# Substitutions in a minibinder against NifW

The target is the nitrogenase-stabilizing/protective protein NifW from *Burkholderia vietnamiensis*.

Target sequence: MTPLAERLKHLSSAEDFLQFFGVPFDQKVVDVCRLHILKRFFQYIRQQASIPQDTEAALFATYRDQLARAYRDFVASTPAEEKVFKVFQDVDGRQHVSVDTLRASLPARGTA

Starting binder: SLEYRRFIRRFKRIFEKAGPEKRKRMLRRILRKADDNDELFDVFAEIMGGYADEIHKVYISML

Predicted complex (target, then binder):
Amino acid sequence: MTPLAERLKHLSSAEDFLQFFGVPFDQKVVDVCRLHILKRFFQYIRQQASIPQDTEAALFATYRDQLARAYRDFVASTPAEEKVFKVFQDVDGRQHVSVDTLRASLPARGTA
Amino acid sequence: SLEYRRFIRRFKRIFEKAGPEKRKRMLRRILRKADDNDELFDVFAEIMGGYADEIHKVYISML
Repeated sequence: MTPLAERLKHLSSAEDFLQFFGVPFDQKVVDVCRLHILKRFFQYIRQQASIPQDTEAALFATYRDQLARAYRDFVASTPAEEKVFKVFQDVDGRQHVSVDTLRASLPARGTA
Repeated sequence: SLEYRRFIRRFKRIFEKAGPEKRKRMLRRILRKADDNDELFDVFAEIMGGYADEIHKVYISML
């Protein structure tokens, strides 16, 4: 187990996780999207072809960058309603990332 | 779907009675099932939101 992994085990909230990596955040976004941010983070980490695990600093920076990216996906510009359907590319950080904002503003239902 | 809601509500009832080690196993299993199923994950997050911190810790352990 890496020293970074050992430290992460002691983090118990999305806020702790964001604070640990130094990612500034709006509490309103985290209140609504905390689990979705984490899922998006894992998706981004899994999609990375190479994750540096030889040094703690490189691993930390990789996780921080992907966490910040995942968080930004859920930070709509607040009047992001006009951008809602630009999110047909919701798998990456396109501008006006409002897909998850739309989902948070509607009753949960499947896209099936 | 109504099927996913019924499944997650049953999951929650079992989860609430489970001890810590069983809870971890249950969470790992459901998170893997929901990894590529956005509808299931949305229902899970809605119903299990009160356990967000516990879920977060399990997610981190899966890194």

All structures and binding outcomes here come from computation rather than measurement.

## Ala34Gly and Ala45Val

If Ala34Gly and Ala45Val are engineered into this binder, the target is predicted to find it a roughly unchanged partner. In the binder's second helix, Gly34 makes a backbone hydrogen bond to target Lys39, which alanine only grazes. In the third, Val45 keeps alanine's contact with target Leu35 and adds His36. These contacts bring no net benefit, so the starting design remains the running best.

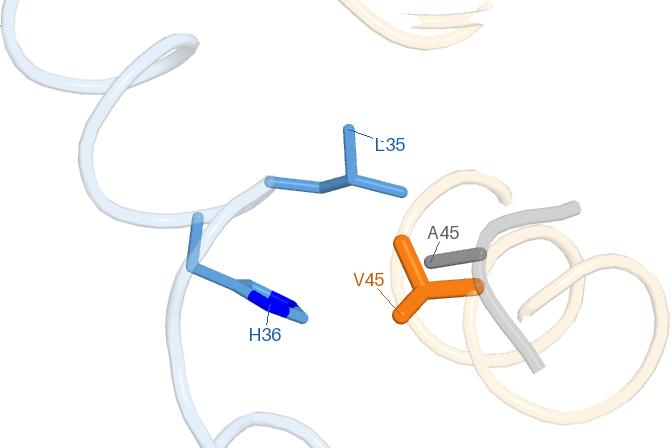
Ala45Val beside target Leu35 and His36, with the old side chain gray, the new one orange and target residues blue. Dashes in these pictures mark polar contacts in a single prediction; some don't hold up in repeat predictions, and the text doesn't count them.

## Ala52Asp and Leu63Tyr

Ala52Asp with Leu63Tyr is expected to leave the binder holding the target less tightly. Ala52, in the binder's fourth helix, rests against target Arg34 and Leu35, whereas aspartate hardly reaches them. The new terminal tyrosine keeps target Phe42 and hydrogen-bonds to Arg46, but loses leucine's contacts with target Phe41 and Tyr63. Lost nonpolar packing at either site may be responsible, and neither substitution is kept.

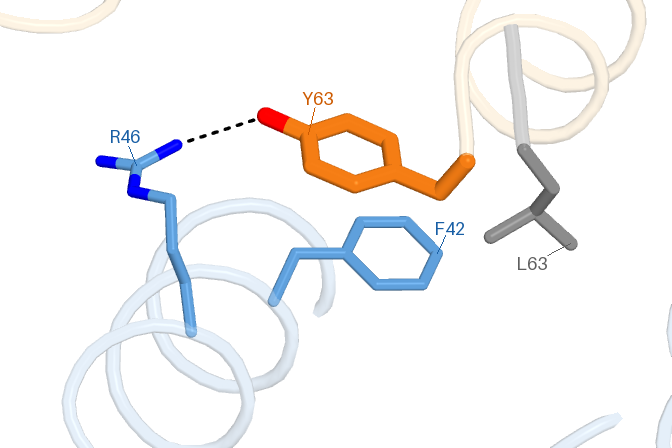
Leu63Tyr with target Phe42 and Arg46, the old binder superimposed on the new pose.

## Ala45Phe and Glu46Trp

For Ala45Phe with Glu46Trp, the computed binding verdict is strongly unfavorable. Binder Ala45 sits against target Leu35, while Glu46 has no stable partner. With two bulky rings here, no reliable bound arrangement emerges, perhaps because of crowding. The pair is dropped.

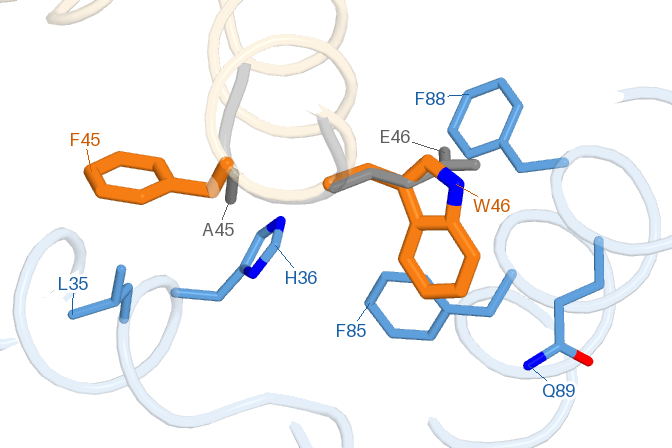
Ala45Phe and Glu46Trp with target Leu35, His36, Phe85, Phe88 and Gln89, the old binder overlaid on the new pose.

## Phe41Asn and His56Leu

Following Phe41Asn and His56Leu, the modelled complex shows improved binding. In the binder's third helix, Asn41 gives up the ring's contacts with target Leu35 and His36 but hydrogen-bonds to Lys39. The binder shifts, bringing its Phe44 against target Leu35 and Lys39.

In the fourth helix, Leu56 retains target Ser13, Phe17 and Leu38 and trades Ala14 for Phe42. This largely hydrophobic patch may prefer leucine to the more polar histidine, although the two substitutions cannot be separated. This variant becomes the running best.

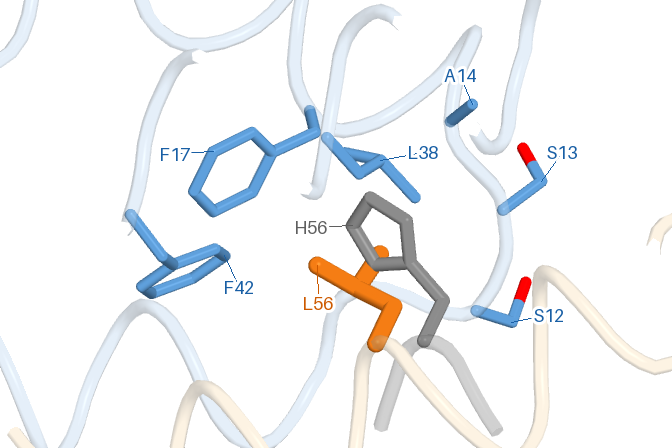
His56Leu among target Ser12, Ser13, Ala14, Phe17, Leu38 and Phe42.

## Phe44Tyr and Glu46Tyr

With Phe44Tyr and Glu46Tyr applied, predicted binding is greatly reduced. Beforehand, binder Phe44 lies on target Leu35 and Lys39, and binder Glu46 brushes target His36. Afterward, the binder cannot be placed with confidence. Burying a hydroxyl at 44 or adding a ring at 46 could be costly, and both are discarded.

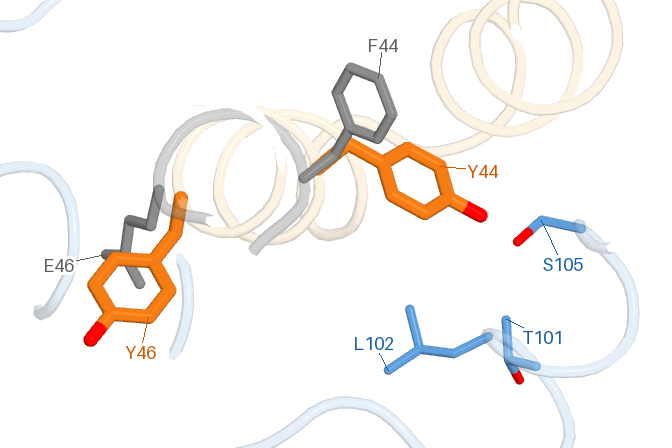
Phe44Tyr and Glu46Tyr with target Thr101, Leu102 and Ser105, the old binder overlaid on the new pose.

## Arg5Tyr and Val43Ala

Consider Arg5Tyr with Val43Ala: the prediction is little effect on binding. Tyr5, in the binder's first helix, gains a hydrogen bond to target Lys83, while binder position 43 stays out of steady contact. Elsewhere, the salt bridge from binder Asp35 to target Arg46 disappears, so gains and losses may cancel. The running best stands.

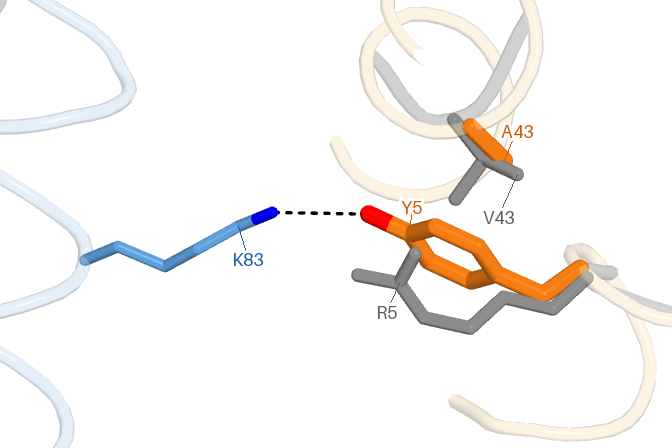
Arg5Tyr and Val43Ala with target Lys83, the old binder superimposed on the new pose.

## Arg32Ile and Tyr59Phe

If Arg32Ile and Tyr59Phe are introduced, the target is expected to find the binder a looser partner. Ile32, in the binder's second helix, settles against target Arg46, which the like-charged arginine only skims. Phe59, in the fourth, keeps target Lys39 and Phe42 and adds Leu38, but lacks the hydroxyl that hydrogen-bonds to Lys39. The binder also shifts, obscuring the cause. Neither change is retained.

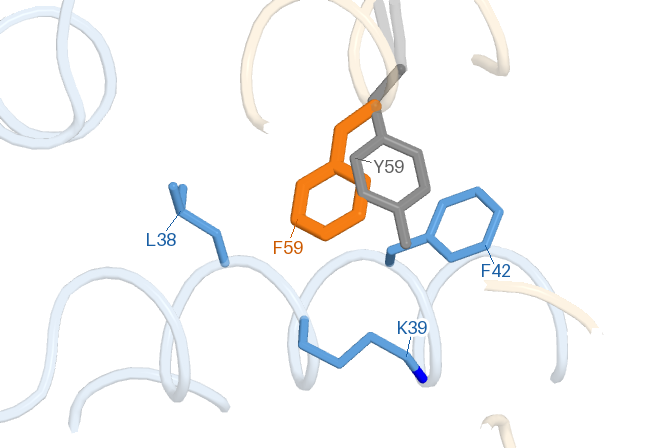
Tyr59Phe against target Leu38, Lys39 and Phe42.

## Ala45Tyr and Met62Asn

Ala45Tyr with Met62Asn is predicted to leave the binder attached far less tightly. In the running best, Ala45 touches target Leu35 and His36, while binder Met62 scarcely meets target Arg46. The variant has no dependable pose and is dropped. A second setback involving a ring at 45 suggests limited room there.

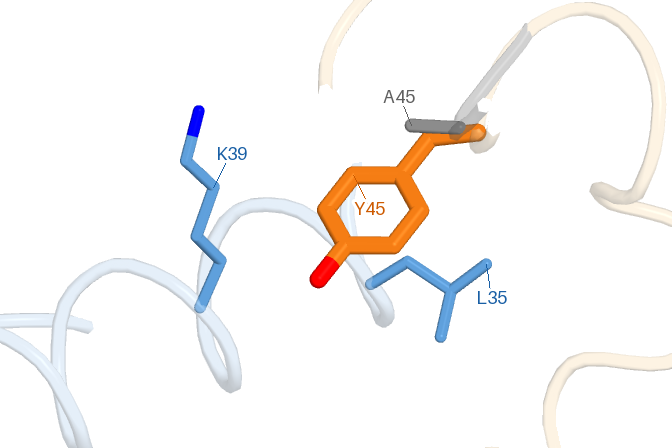
Ala45Tyr with target Leu35 and Lys39, the old binder overlaid on the new pose.

## Leu56Val and Tyr59Met

For Leu56Val with Tyr59Met, the predicted binding verdict is unfavorable. The binder's shorter Val56 reaches target Ser12 and Phe17 but loses Ser13, Leu38 and Phe42. Its Met59 lies along target Leu38, Lys39 and Phe42 without tyrosine's hydrogen bond. Poorer filling of this surface is a plausible cause, and the running best is unchanged.

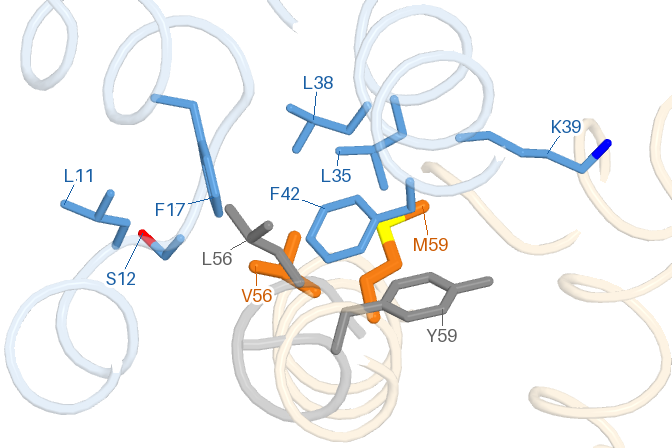
Leu56Val and Tyr59Met with target residues including Ser12, Phe17, Leu38, Lys39 and Phe42.

## Asn41Phe and Ala52Ser

Following Asn41Phe and Ala52Ser, the complex shows greatly improved computed binding. The binder's restored Phe41 spans target Leu35, His36 and Lys39, where asparagine meets only Lys39. Its Ser52 stays on target Leu35, with less contact to Arg34.

As the pose adjusts, binder Phe44 loses its packing and binder Asp38 regains a salt bridge to target Lys39 present in the starting design. Broader ring packing and charge pairing may both help, though serine's share is unresolved. This is the new running best.

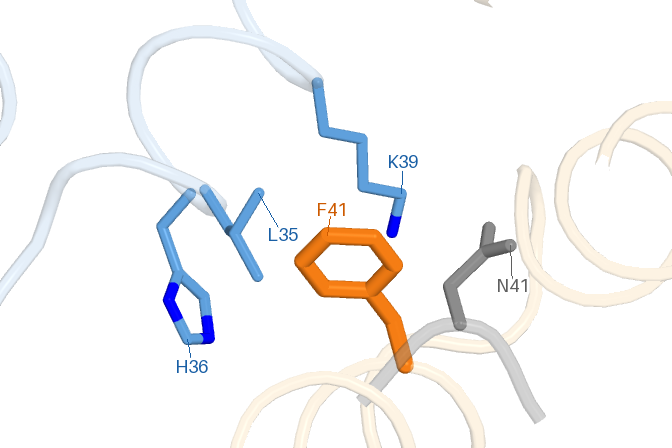
Asn41Phe against target Leu35, His36 and Lys39.

## Arg5Gln and Glu46Asn

With Arg5Gln and Glu46Asn applied, modelled binding is essentially maintained. Neither original side chain has a steady partner, and of the replacements only Asn46 grazes the target, at Thr111 and Ala112. Both sites appear to tolerate these polar swaps, which are not carried forward.

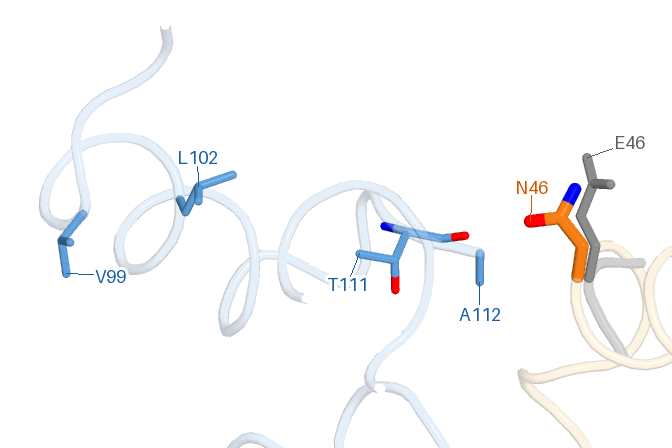
Glu46Asn near target Val99, Leu102, Thr111 and Ala112.

## Lys12Arg and Tyr59Phe

Take Lys12Arg with Tyr59Phe: the prediction is reduced binding. Position 12, in the binder's first helix, has no lasting contact either way, and both rings at 59 touch target Leu38, Lys39 and Phe42. Those contacts do not explain the decline, though hydrogen bonds from binder Ala34 to target Lys39 and binder Lys57 to target Leu11 vanish. The variant is set aside.

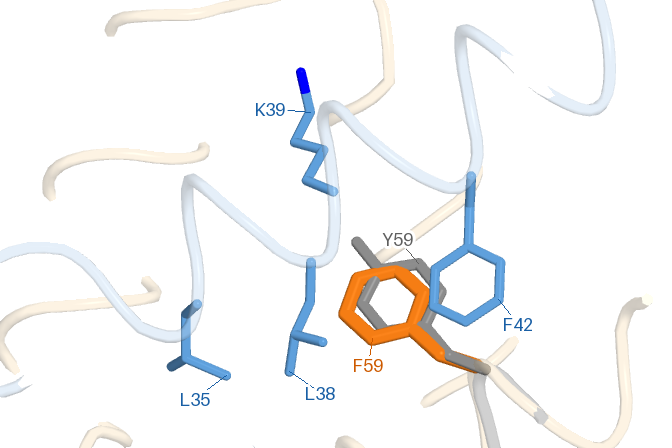
Tyr59Phe beside target Leu35, Leu38, Lys39 and Phe42.

## Leu2Trp and Asn37Glu

If Leu2Trp and Asn37Glu are built in, the target is predicted to find a much looser partner. Binder Trp2 brushes target Gln95, where leucine has no steady contact, and Glu37, in a binder loop, loses asparagine's faint touch on target Lys39. The harm may be indirect: binder Asp35 loses backbone hydrogen bonds to target Lys39 and Gln43, and binder Leu56 leaves target Phe17. Both substitutions are dropped.

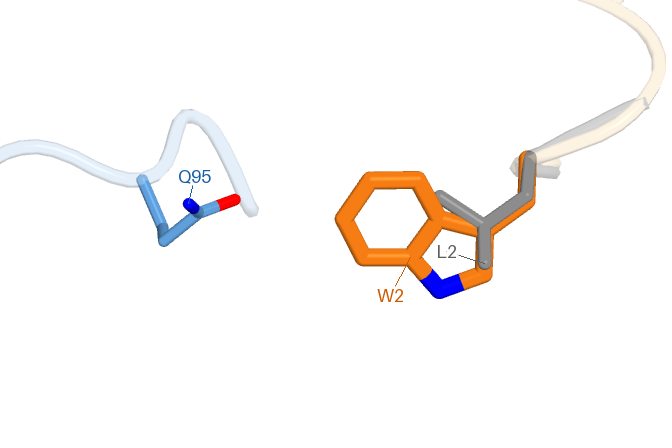
Leu2Trp near target Gln95, the old binder superimposed on the new pose.

## Arg5Tyr and Asp53Asn

Arg5Tyr with Asp53Asn is expected to leave binding about as tight as before. This time binder Tyr5 finds no stable partner. In the fourth helix, Asn53 keeps aspartate's contact with target Ser12 and adds Ser13, suggesting that the charge is dispensable. The running best stays.

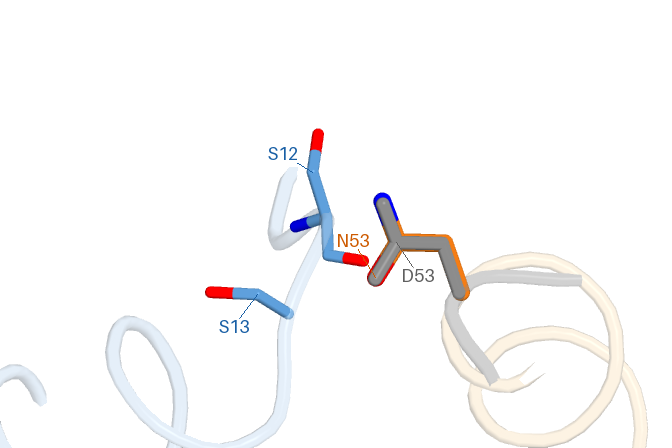
Asp53Asn beside target Ser12 and Ser13.

## Leu2Arg and Tyr59Phe

For Leu2Arg with Tyr59Phe, the modelled binding verdict is strongly unfavorable. Binder position 2 remains unengaged, and Phe59 preserves tyrosine's packing partners. However, the binder shifts, breaking the salt bridges from its Asp35 and Asp38 to target Arg46 and Lys39. Local contacts do not reveal why, and the pair is rejected.

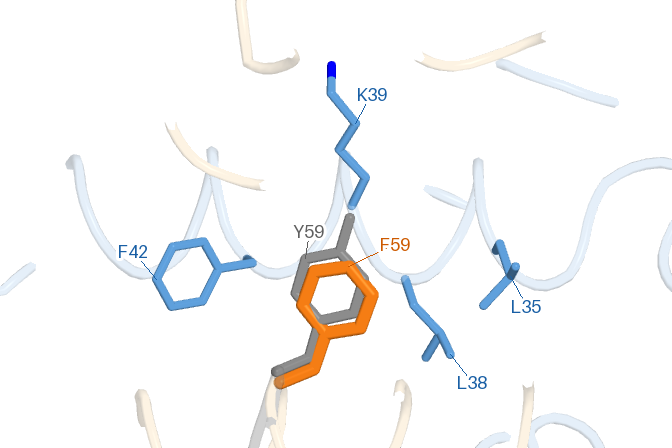
Tyr59Phe with target Leu35, Leu38, Lys39 and Phe42, the old binder overlaid on the new pose.

## Leu56Phe and Ser61Asp

Following Leu56Phe and Ser61Asp, the complex shows improved predicted binding. Binder Phe56 keeps leucine's contacts with target Ser13, Phe17 and Leu38 and adds Leu11, Ser12 and Ala14. Farther along the same binder helix, position 61 has no steady partner before or after. Fuller packing by the ring is the likelier explanation, although it is not isolated. The variant becomes the running best.

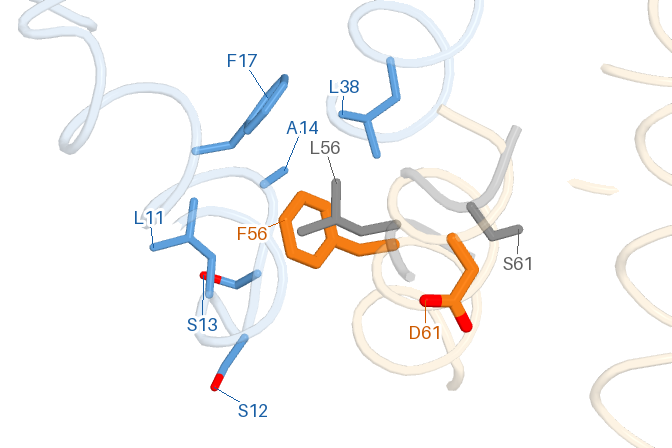
Leu56Phe and Ser61Asp with target Leu11, Ser12, Ser13, Ala14, Phe17 and Leu38.

## Phe56Leu and Ile60Val

With Phe56Leu and Ile60Val applied, computed binding is reduced. Binder Leu56 surrenders target Leu11, Ser12 and Ala14. One turn away, Val60 keeps isoleucine's contacts with target Leu8 and Phe17 and adds Lys9. This fits a preference for phenylalanine at 56, though valine may contribute. Neither is kept.

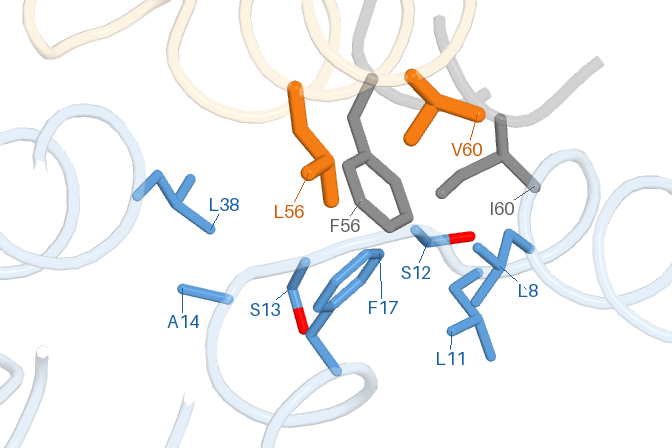
Phe56Leu and Ile60Val with target Leu8, Leu11, Ser12, Ser13, Ala14, Phe17 and Leu38.

## What NifW wants from a binder

The overall best design carries Ala52Ser, His56Phe and Ser61Asp. It is predicted to bind far better than the start, with a confidently modelled interface.

Final binder: SLEYRRFIRRFKRIFEKAGPEKRKRMLRRILRKADDNDELFDVFAEIMGGYSDEIFKVYIDML

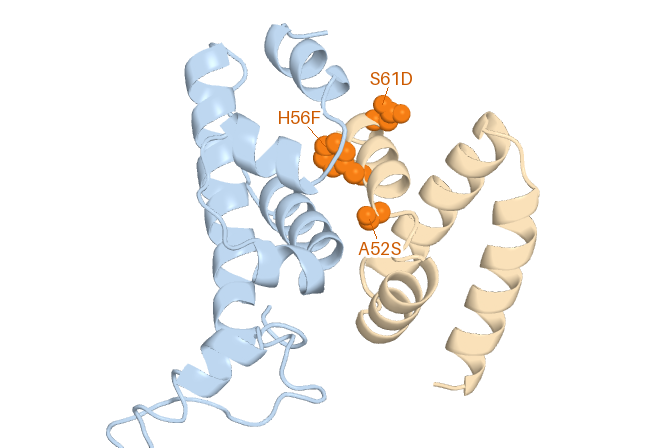
The final complex, with the target pale blue, the binder pale orange and side chains that differ from the start as orange spheres.

The predictions favor a hydrophobic face on the binder's fourth helix: Phe56 against target residues 11–14, Phe17 and Leu38, and Tyr59 across target Leu38, Lys39 and Phe42, supported by binder Ile55, Ile60 and Leu63. Around target Leu35, they favor an aromatic residue at binder position 41 and small ones at 45 and 52. Acidic binder residues Asp35, Asp38 and Asp42 complete the interface, pairing with target Arg46, Lys39 and Arg109, respectively.

The predictions argue against large rings at binder positions 45 and 46, aspartate at 52, a smaller side chain at 56, replacing Tyr59, and peripheral changes that disturb the hold on target Lys39. Because every variant changes two residues, these single-position preferences remain inferences.